# A minibinder for Bacillus subtilis acylphosphatase

Target, acylphosphatase from Bacillus subtilis: MLQYRIIVDGRVQGVGFRYFVQMEADKRKLAGWVKNRDDGRVEILAEGPENALQSFVEAVKNGSPFSKVTDISVTESRSLEGHHRFSIVYS

Starting binder: NKQTKEDFSEKELKMMKEMGETFLENPGKDPKEVVDMLAKRFGLEPMDIVMFLLLYVTVFMDSEKEKKKFLKNLKKAFKDPKEFDELLDFFEN

The predicted pose of the binder on its target:
């Protein structure tokens, strides 16, 4: 069980991207959250098995049809926050 | 961050406009049937069409009254209206 903190840049706000991220996380039974940052980026915290997290990152890179991911940063941690579901965080 | 025309390619804007105008021009038709027709026409999933229609509202519509009317009609395409409300809320925030 690992935690990924993911920062996604590009056309990723206001295009249904957070909903897409939640769906991809749910498919993989990941826990955590996704939120819009004030700087126009999307921040994701995802917790689960390494293989599911790696697959999730690939799905996020590909994005939804209306998004355009131009950069992605992943920080791995062994420290878990202990989320039980994957939620969208509203500002 | 509010999306504008500058955030999209000419192809994307053309698709949004065609989908939005088709939806507006079929007010007597079941909104789910219009979404499904557009999905088939463009080779997309119905949820992709819903996303394009939400973008159309944001990028091309100026009247809050007409936006509310459009969104109320689009909501009818959802089996569970709560799913649309959640989607719209996250689109606006």
């Amino acid at each position: 069980m690992l935690q990924y903190r993911i920062i996604v840049d590009g056309r990723v706000q206001g295009v249904g991207f957070r909903y897409f991220v939640q769906m991809e996380a749910d498919k993989r039974k990941l826990a955590g959250w996704v939120k819009n940052r004030d700087d126009g980026r999307v921040e994701i915290l995802a917790e689960g098995p390494e293989n599911a997290l790696q697959s999730f990152v690939e799905a996020v890179k590909n994005g939804s049809p209306f998004s355009k991911v131009t950069d992605i940063s992943v920080t791995e941690s062994r420290s878990l926050e202990g989320h039980h579901r994957f939620s969208i965080v509203y500002s | 961050n509010k999306q504008t025309k500058e955030d999209f390619s000419e192809k994307e804007l053309k698709m949004m406009k065609e989908m939005g105008e088709t939806f507006l021009e079929n007010p007597g038709k079941d909104p789910k049937e219009v979404v499904d027709m557009l999905a088939k026409r463009f080779g997309l999933e119905p949820m992709d069409i819903v996303m394009f229609l939400l973008l159309y509202v944001t990028v091309f519509m100026d009247s809050e009254k007409e936006k509310k009317k459009f969104l109320k009609n689009l909501k009818k395409a959802f089996k569970d209206p709560k799913e649309f409300d959640e989607l719209l809320d996250f689109f606006e925030n």

All structures and binding effects here are computed, not measured, and may be mistaken.

## The target's Phe66 loop and the binder's ends

Step 1 is F52I. Against the starting design, the predicted advantage goes to the variant by a wide margin, making it the incumbent. The start cannot be placed reliably on the target, whereas the variant can, with Ile52 of binder helix 3 against target Phe66. The smaller, branched side chain probably fits where a second aromatic ring does not.

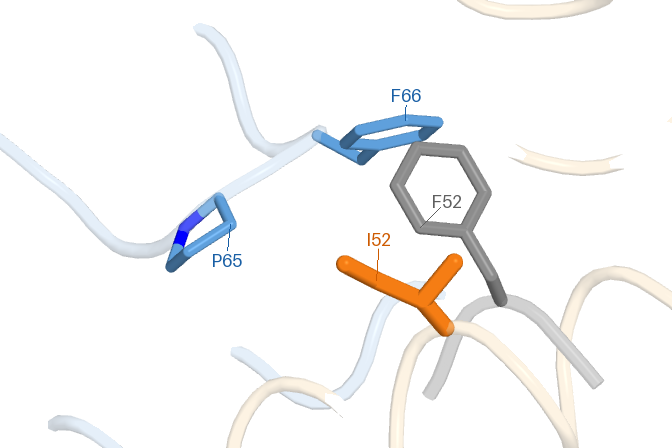
F52I beside target Pro65 and Phe66, with the old side chain gray, the new one orange and target residues blue. Here and below, any dashes link polar atoms that lie close in one sampled model; the text follows the consensus of the predictions, so the two can differ.

Step 2 swaps in E12I+M15F, and the binder is predicted to end up far weaker, so the incumbent stays. In binder helix 1, Glu12 forms a salt bridge with target Arg11, and both Glu12 and Met15 lie against target Phe66. The variant has no dependable binding mode. Isoleucine cannot pair with arginine, and phenylalanine may crowd the loop; either could be responsible.

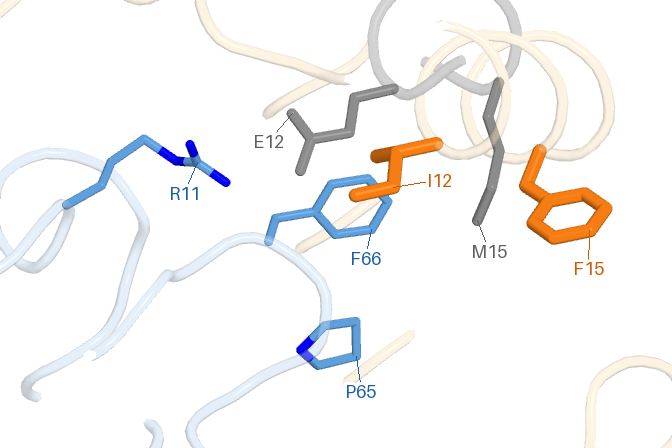
E12I+M15F with target Arg11, Pro65 and Phe66.

In step 3, N93H is classed as affinity-preserving in the prediction and is not kept. Asparagine or histidine, the binder's last residue only grazes target Arg18, Asn36 and Tyr90. New contacts elsewhere, from binder Asn1 to target Gln13 and binder Ile52 to target Pro65, bring no evident benefit.

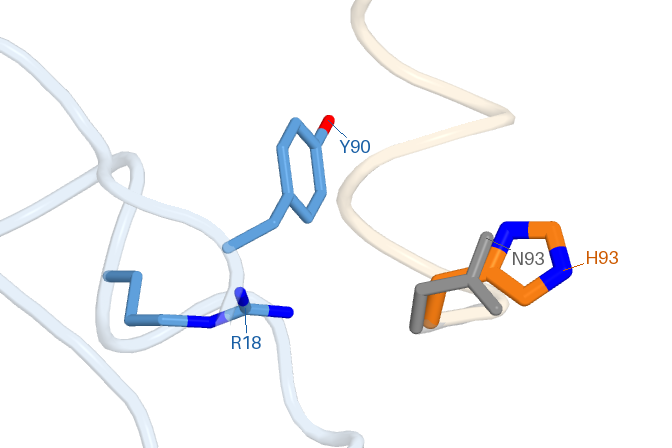
N93H with target Arg18 and Tyr90.

With Q3L+E12L+D48L+M51Q, step 4, modelled engagement of the target wanes sharply, and the incumbent stands. Beforehand, binder Gln3 rests on target Arg11 and Val15 and hydrogen-bonds to the Gln13 backbone. In binder helix 3, Asp48 meets target Pro65, and Met51 covers target Gly16 and Tyr19. Afterwards no reliable complex emerges. Gln3 and Glu12 lose their polar groups while a nonpolar contact turns polar, so several causes are plausible.

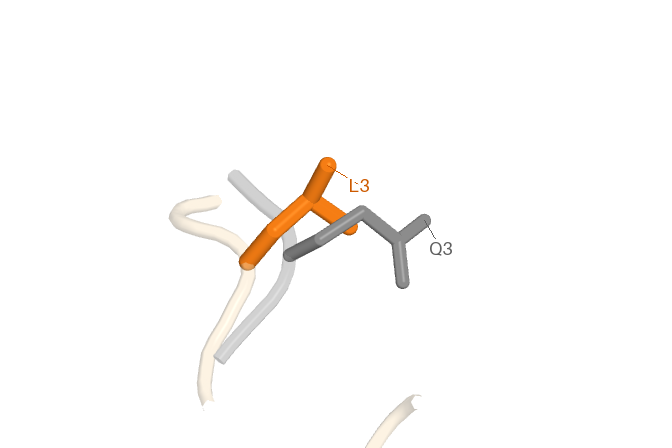
Q3L, with the old binder laid onto the new pose and no target residue near enough to draw.

Step 5's variant, E12W+D48F, is expected to bind far less tightly than the incumbent and is dropped. Aromatic rings replace the binder acids that contact target Arg11, Phe66 and Pro65, and the binder's placement becomes uncertain. As in steps 2 and 4, Glu12 is gone, which casts suspicion on the missing salt bridge.

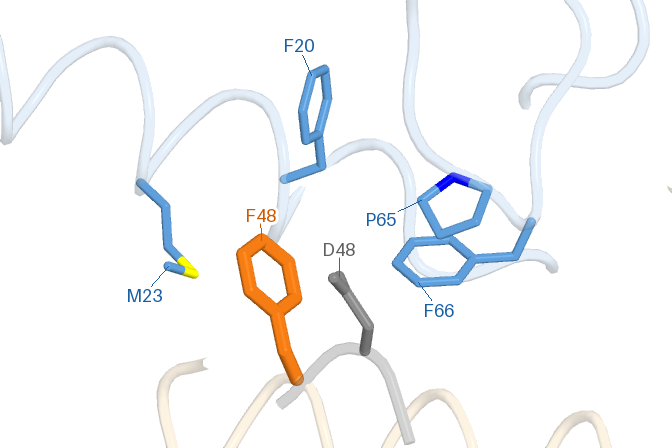
D48F with target Phe20, Met23, Pro65 and Phe66.

Step 6 sets Q3Y+F8Y+M15L+M51F against the incumbent, and the predicted advantage stays with the incumbent. Binder Tyr3 still touches target Arg11 and Val15 but lacks glutamine's hydrogen bond to the Gln13 backbone. Binder Leu15 hardly reaches target Phe66, while Tyr8 and Phe51 keep their predecessors' partners. Binder Phe91 also comes off target Val15 and Gly16. These losses apparently outweigh gains elsewhere, such as binder Phe90 meeting target Tyr19.

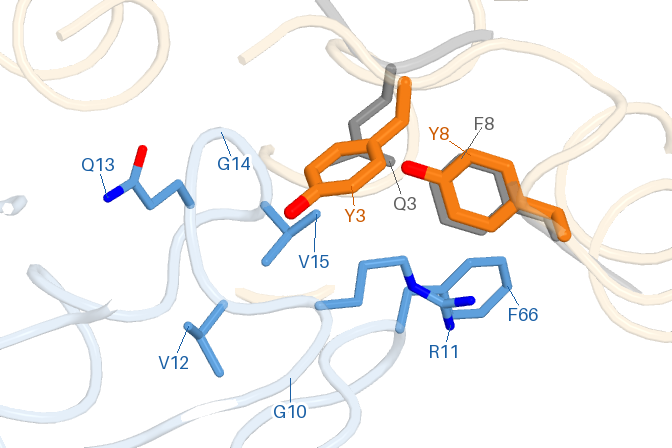
Q3Y+F8Y with target residues including Arg11, Gln13, Val15 and Phe66.

## Around target Tyr19 and the Gly14 to Gly16 loop

Step 7 swaps in M16I+D48F+E86K+F90T, giving a far stronger predicted binder and a new incumbent. Binder Ile16 keeps methionine's contact with target Phe66. Binder Phe48 reaches target Phe20 as well as Pro65, a nonpolar patch that should suit a ring better than a carboxylate. In binder helix 5, Lys86 lies along target Tyr19 and Ile88, where glutamate has no lasting contact. Binder Thr90 trades packing against target Ile88 and Tyr90 for Arg18, keeping the backbone hydrogen bond to that arginine.

No single substitution can take the credit. Still, D48F is evidently tolerated here, which points toward E12W as the trouble in step 5.

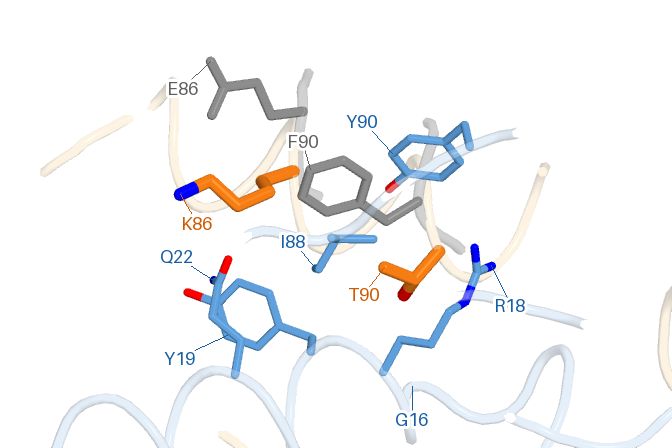
E86K+F90T with target residues including Arg18, Tyr19, Ile88 and Tyr90.

In step 8, F8Q+E83F+K86W+T90H is computed to be strongly affinity-lowering and is set aside. In the incumbent, Phe8 sits against target Arg11 and Phe66, Glu83 hydrogen-bonds to target Tyr19, and Lys86 and Thr90 make the contacts just described. The variant yields no trustworthy arrangement to inspect. The lost ring, the lost hydrogen bond and the extra bulk on helix 5 could each contribute.

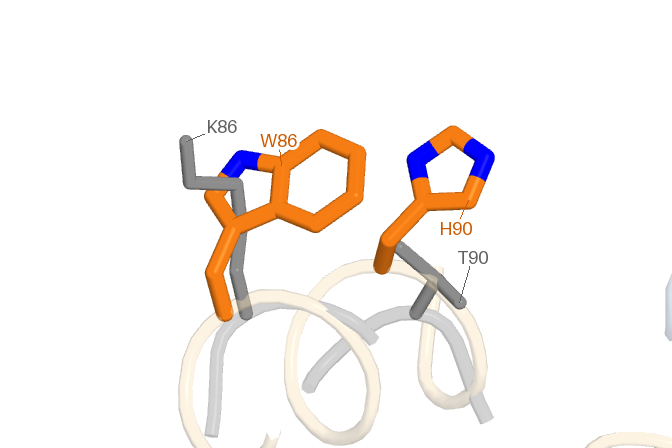
K86W+T90H, with the old binder superimposed on the new pose and no target residue close enough to show.

With E12Q+F91S, step 9, predicted engagement falls steeply, and the incumbent remains. Binder Gln12 still touches target Phe66 but, being neutral, forms no salt bridge with Arg11. Binder Phe91 covers target Gly14, Val15 and Gly16, whereas serine merely brushes the glycines. Glycines leave the backbone exposed, which probably favors a broad, flat ring. Binder Gln3 also shifts from its usual partners to target Gly14. The costs of the two substitutions cannot be separated.

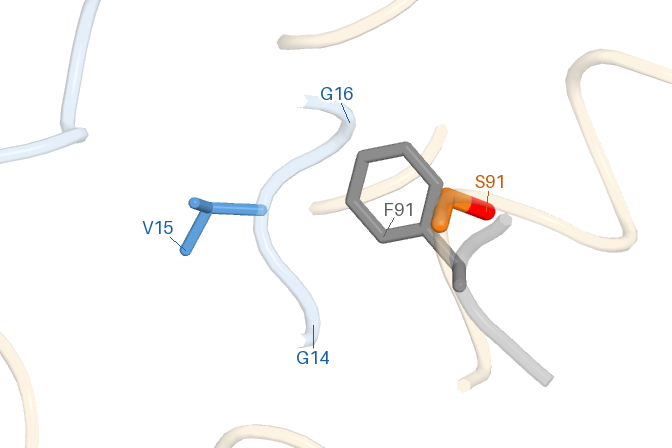
F91S with target Gly14, Val15 and Gly16.

## Target Arg18 and the target's C-terminal tail

Step 10's variant, L87I+D89A, is expected to bind slightly more tightly than the incumbent and replaces it. Both helix 5 positions keep their partners: target Tyr19 for binder Ile87, and target Tyr90 for binder Ala89. Nearby, binder Thr90 now touches target Tyr90, and backbone hydrogen bonds link binder Lys86 to target Tyr90 and binder Asn93 to target Arg18. The small gain may reflect closer seating of the helix.

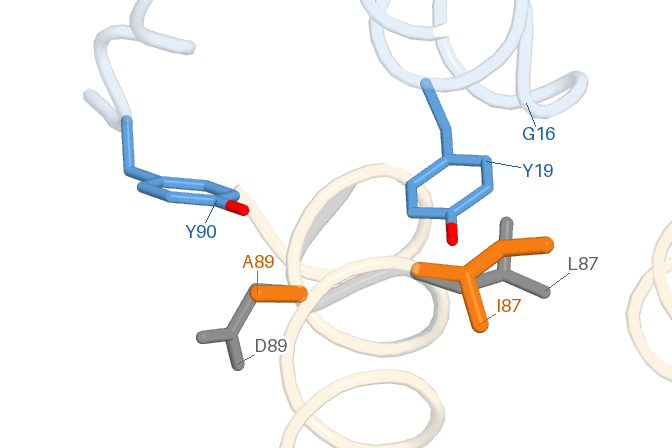
L87I+D89A with target Gly16, Tyr19 and Tyr90.

Step 11 compares N93H with this incumbent: a predicted tie, so asparagine stays. Binder His93 retains the backbone hydrogen bond to target Arg18 and exchanges contact with target Tyr90 for hydrogen bonding to target Ser91. Binder Lys86 loses its bond to target Gln22. Together with step 3, this suggests the terminus accepts either residue.

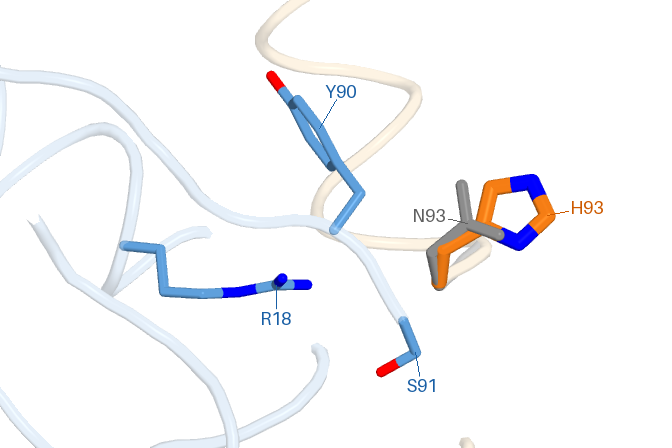
N93H with target Arg18, Tyr90 and Ser91.

Step 12 swaps in N1S+K86A, and the modelled binder holds on much like the incumbent, which is retained. Binder Ser1 bonds to target Gln13 through its backbone, without asparagine's packing. Binder Ala86 keeps the backbone bond to target Tyr90 but gives up lysine's contacts with Tyr19, Gln22 and Ile88. Those contacts therefore seem dispensable, and any contribution from E86K in step 7 may come from removing glutamate.

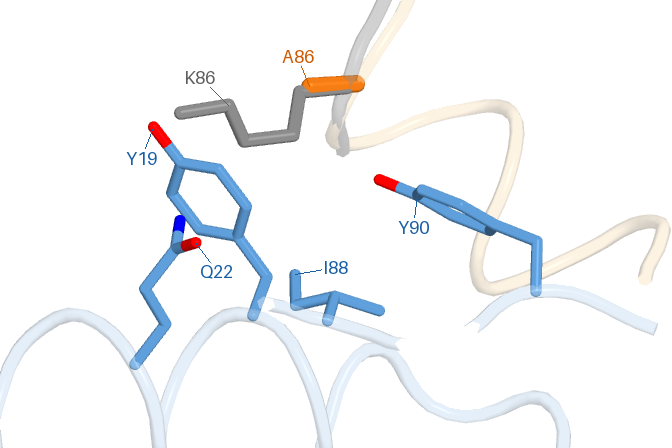
K86A with target Tyr19, Gln22, Ile88 and Tyr90.

In step 13, M51F+T90N is predicted to be severely affinity-lowering and is not adopted. Binder Phe51 touches target Gly16 and Tyr19 but misses Phe20, which flexible methionine reaches. Binder Asn90 gains a hydrogen bond to target Tyr90 but loses threonine's packing against Arg18, Tyr19 and Ile88. Other contacts rearrange, with binder Glu12, Leu55 and Glu83 leaving target Phe66, Val15 and Tyr19, respectively. M51F also appears in step 6, so its ring may displace the binder, though neither step isolates it.

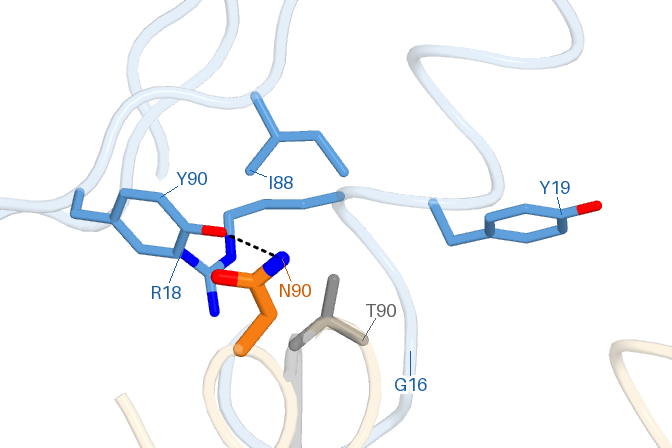
T90N with target Gly16, Arg18, Tyr19, Ile88 and Tyr90.

With M15I+I16M+E25K+T90D, step 14, computed engagement weakens, and the incumbent holds. Binder positions 15 and 16 still meet target Phe66, and position 25 has no persistent contact either way. Binder Asp90 accepts hydrogen bonds from the target backbone at Gly16 through Tyr19 and pairs with Arg18, as suits a carboxylate at the start of a helix. However, threonine's packing against target Tyr19, Ile88 and Tyr90 disappears, binder Phe8 leaves target Phe66, and binder Met51 leaves target Gly16. Burying a charge may also be costly, but the contacts alone do not settle the cause.

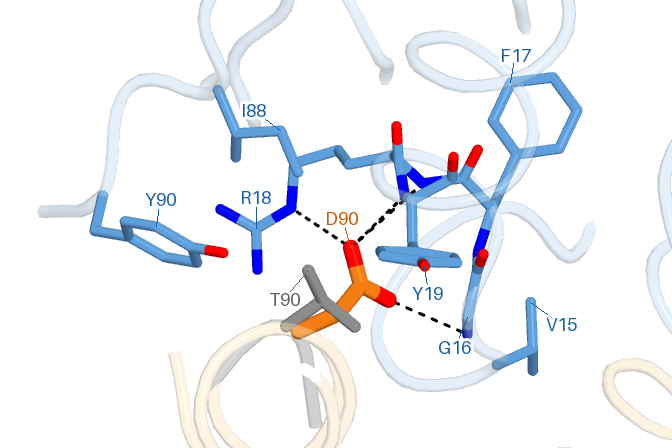
T90D with target residues including Gly16, Phe17, Arg18 and Tyr19.

## The interface as a whole

The best design is that of step 10. It carries M16I+D48F+F52I+E86K+L87I+D89A+F90T and is predicted to bind far better than the start, with a confidently modelled interface.

Its sequence: NKQTKEDFSEKELKMIKEMGETFLENPGKDPKEVVDMLAKRFGLEPMFIVMILLLYVTVFMDSEKEKKKFLKNLKKAFKDPKEFDKILATFEN

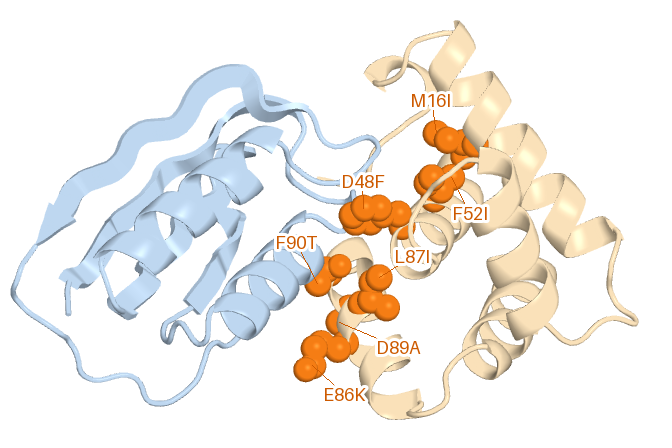
The final complex, with the target pale blue, the binder pale orange and side chains that differ from the start as orange spheres.

The predictions favor a mostly nonpolar cradle around target Phe66, formed by binder Phe8, Met15, Ile16, Ile52 and Leu55. Isoleucine over phenylalanine at 52 is the only gain traced to a single substitution; the other preferences are inferred from combinations. Beside the cradle, they favor binder Glu12 to pair with target Arg11, and binder Gln3 to hydrogen-bond to the target's Gln13 backbone.

Across target Gly14 to Phe20, the favored binder offers a flat ring at 91, flexible methionine at 51, phenylalanine at 48 and compact threonine at 90, with a slight preference for Ile87 and Ala89 together. Binder positions 1, 86 and 93 tolerate serine, alanine and histidine, respectively. The predictions argue against removing the charge at 12, placing phenylalanine at 51 or 52, shrinking 91, or trading threonine's packing at 90 for extra hydrogen bonds.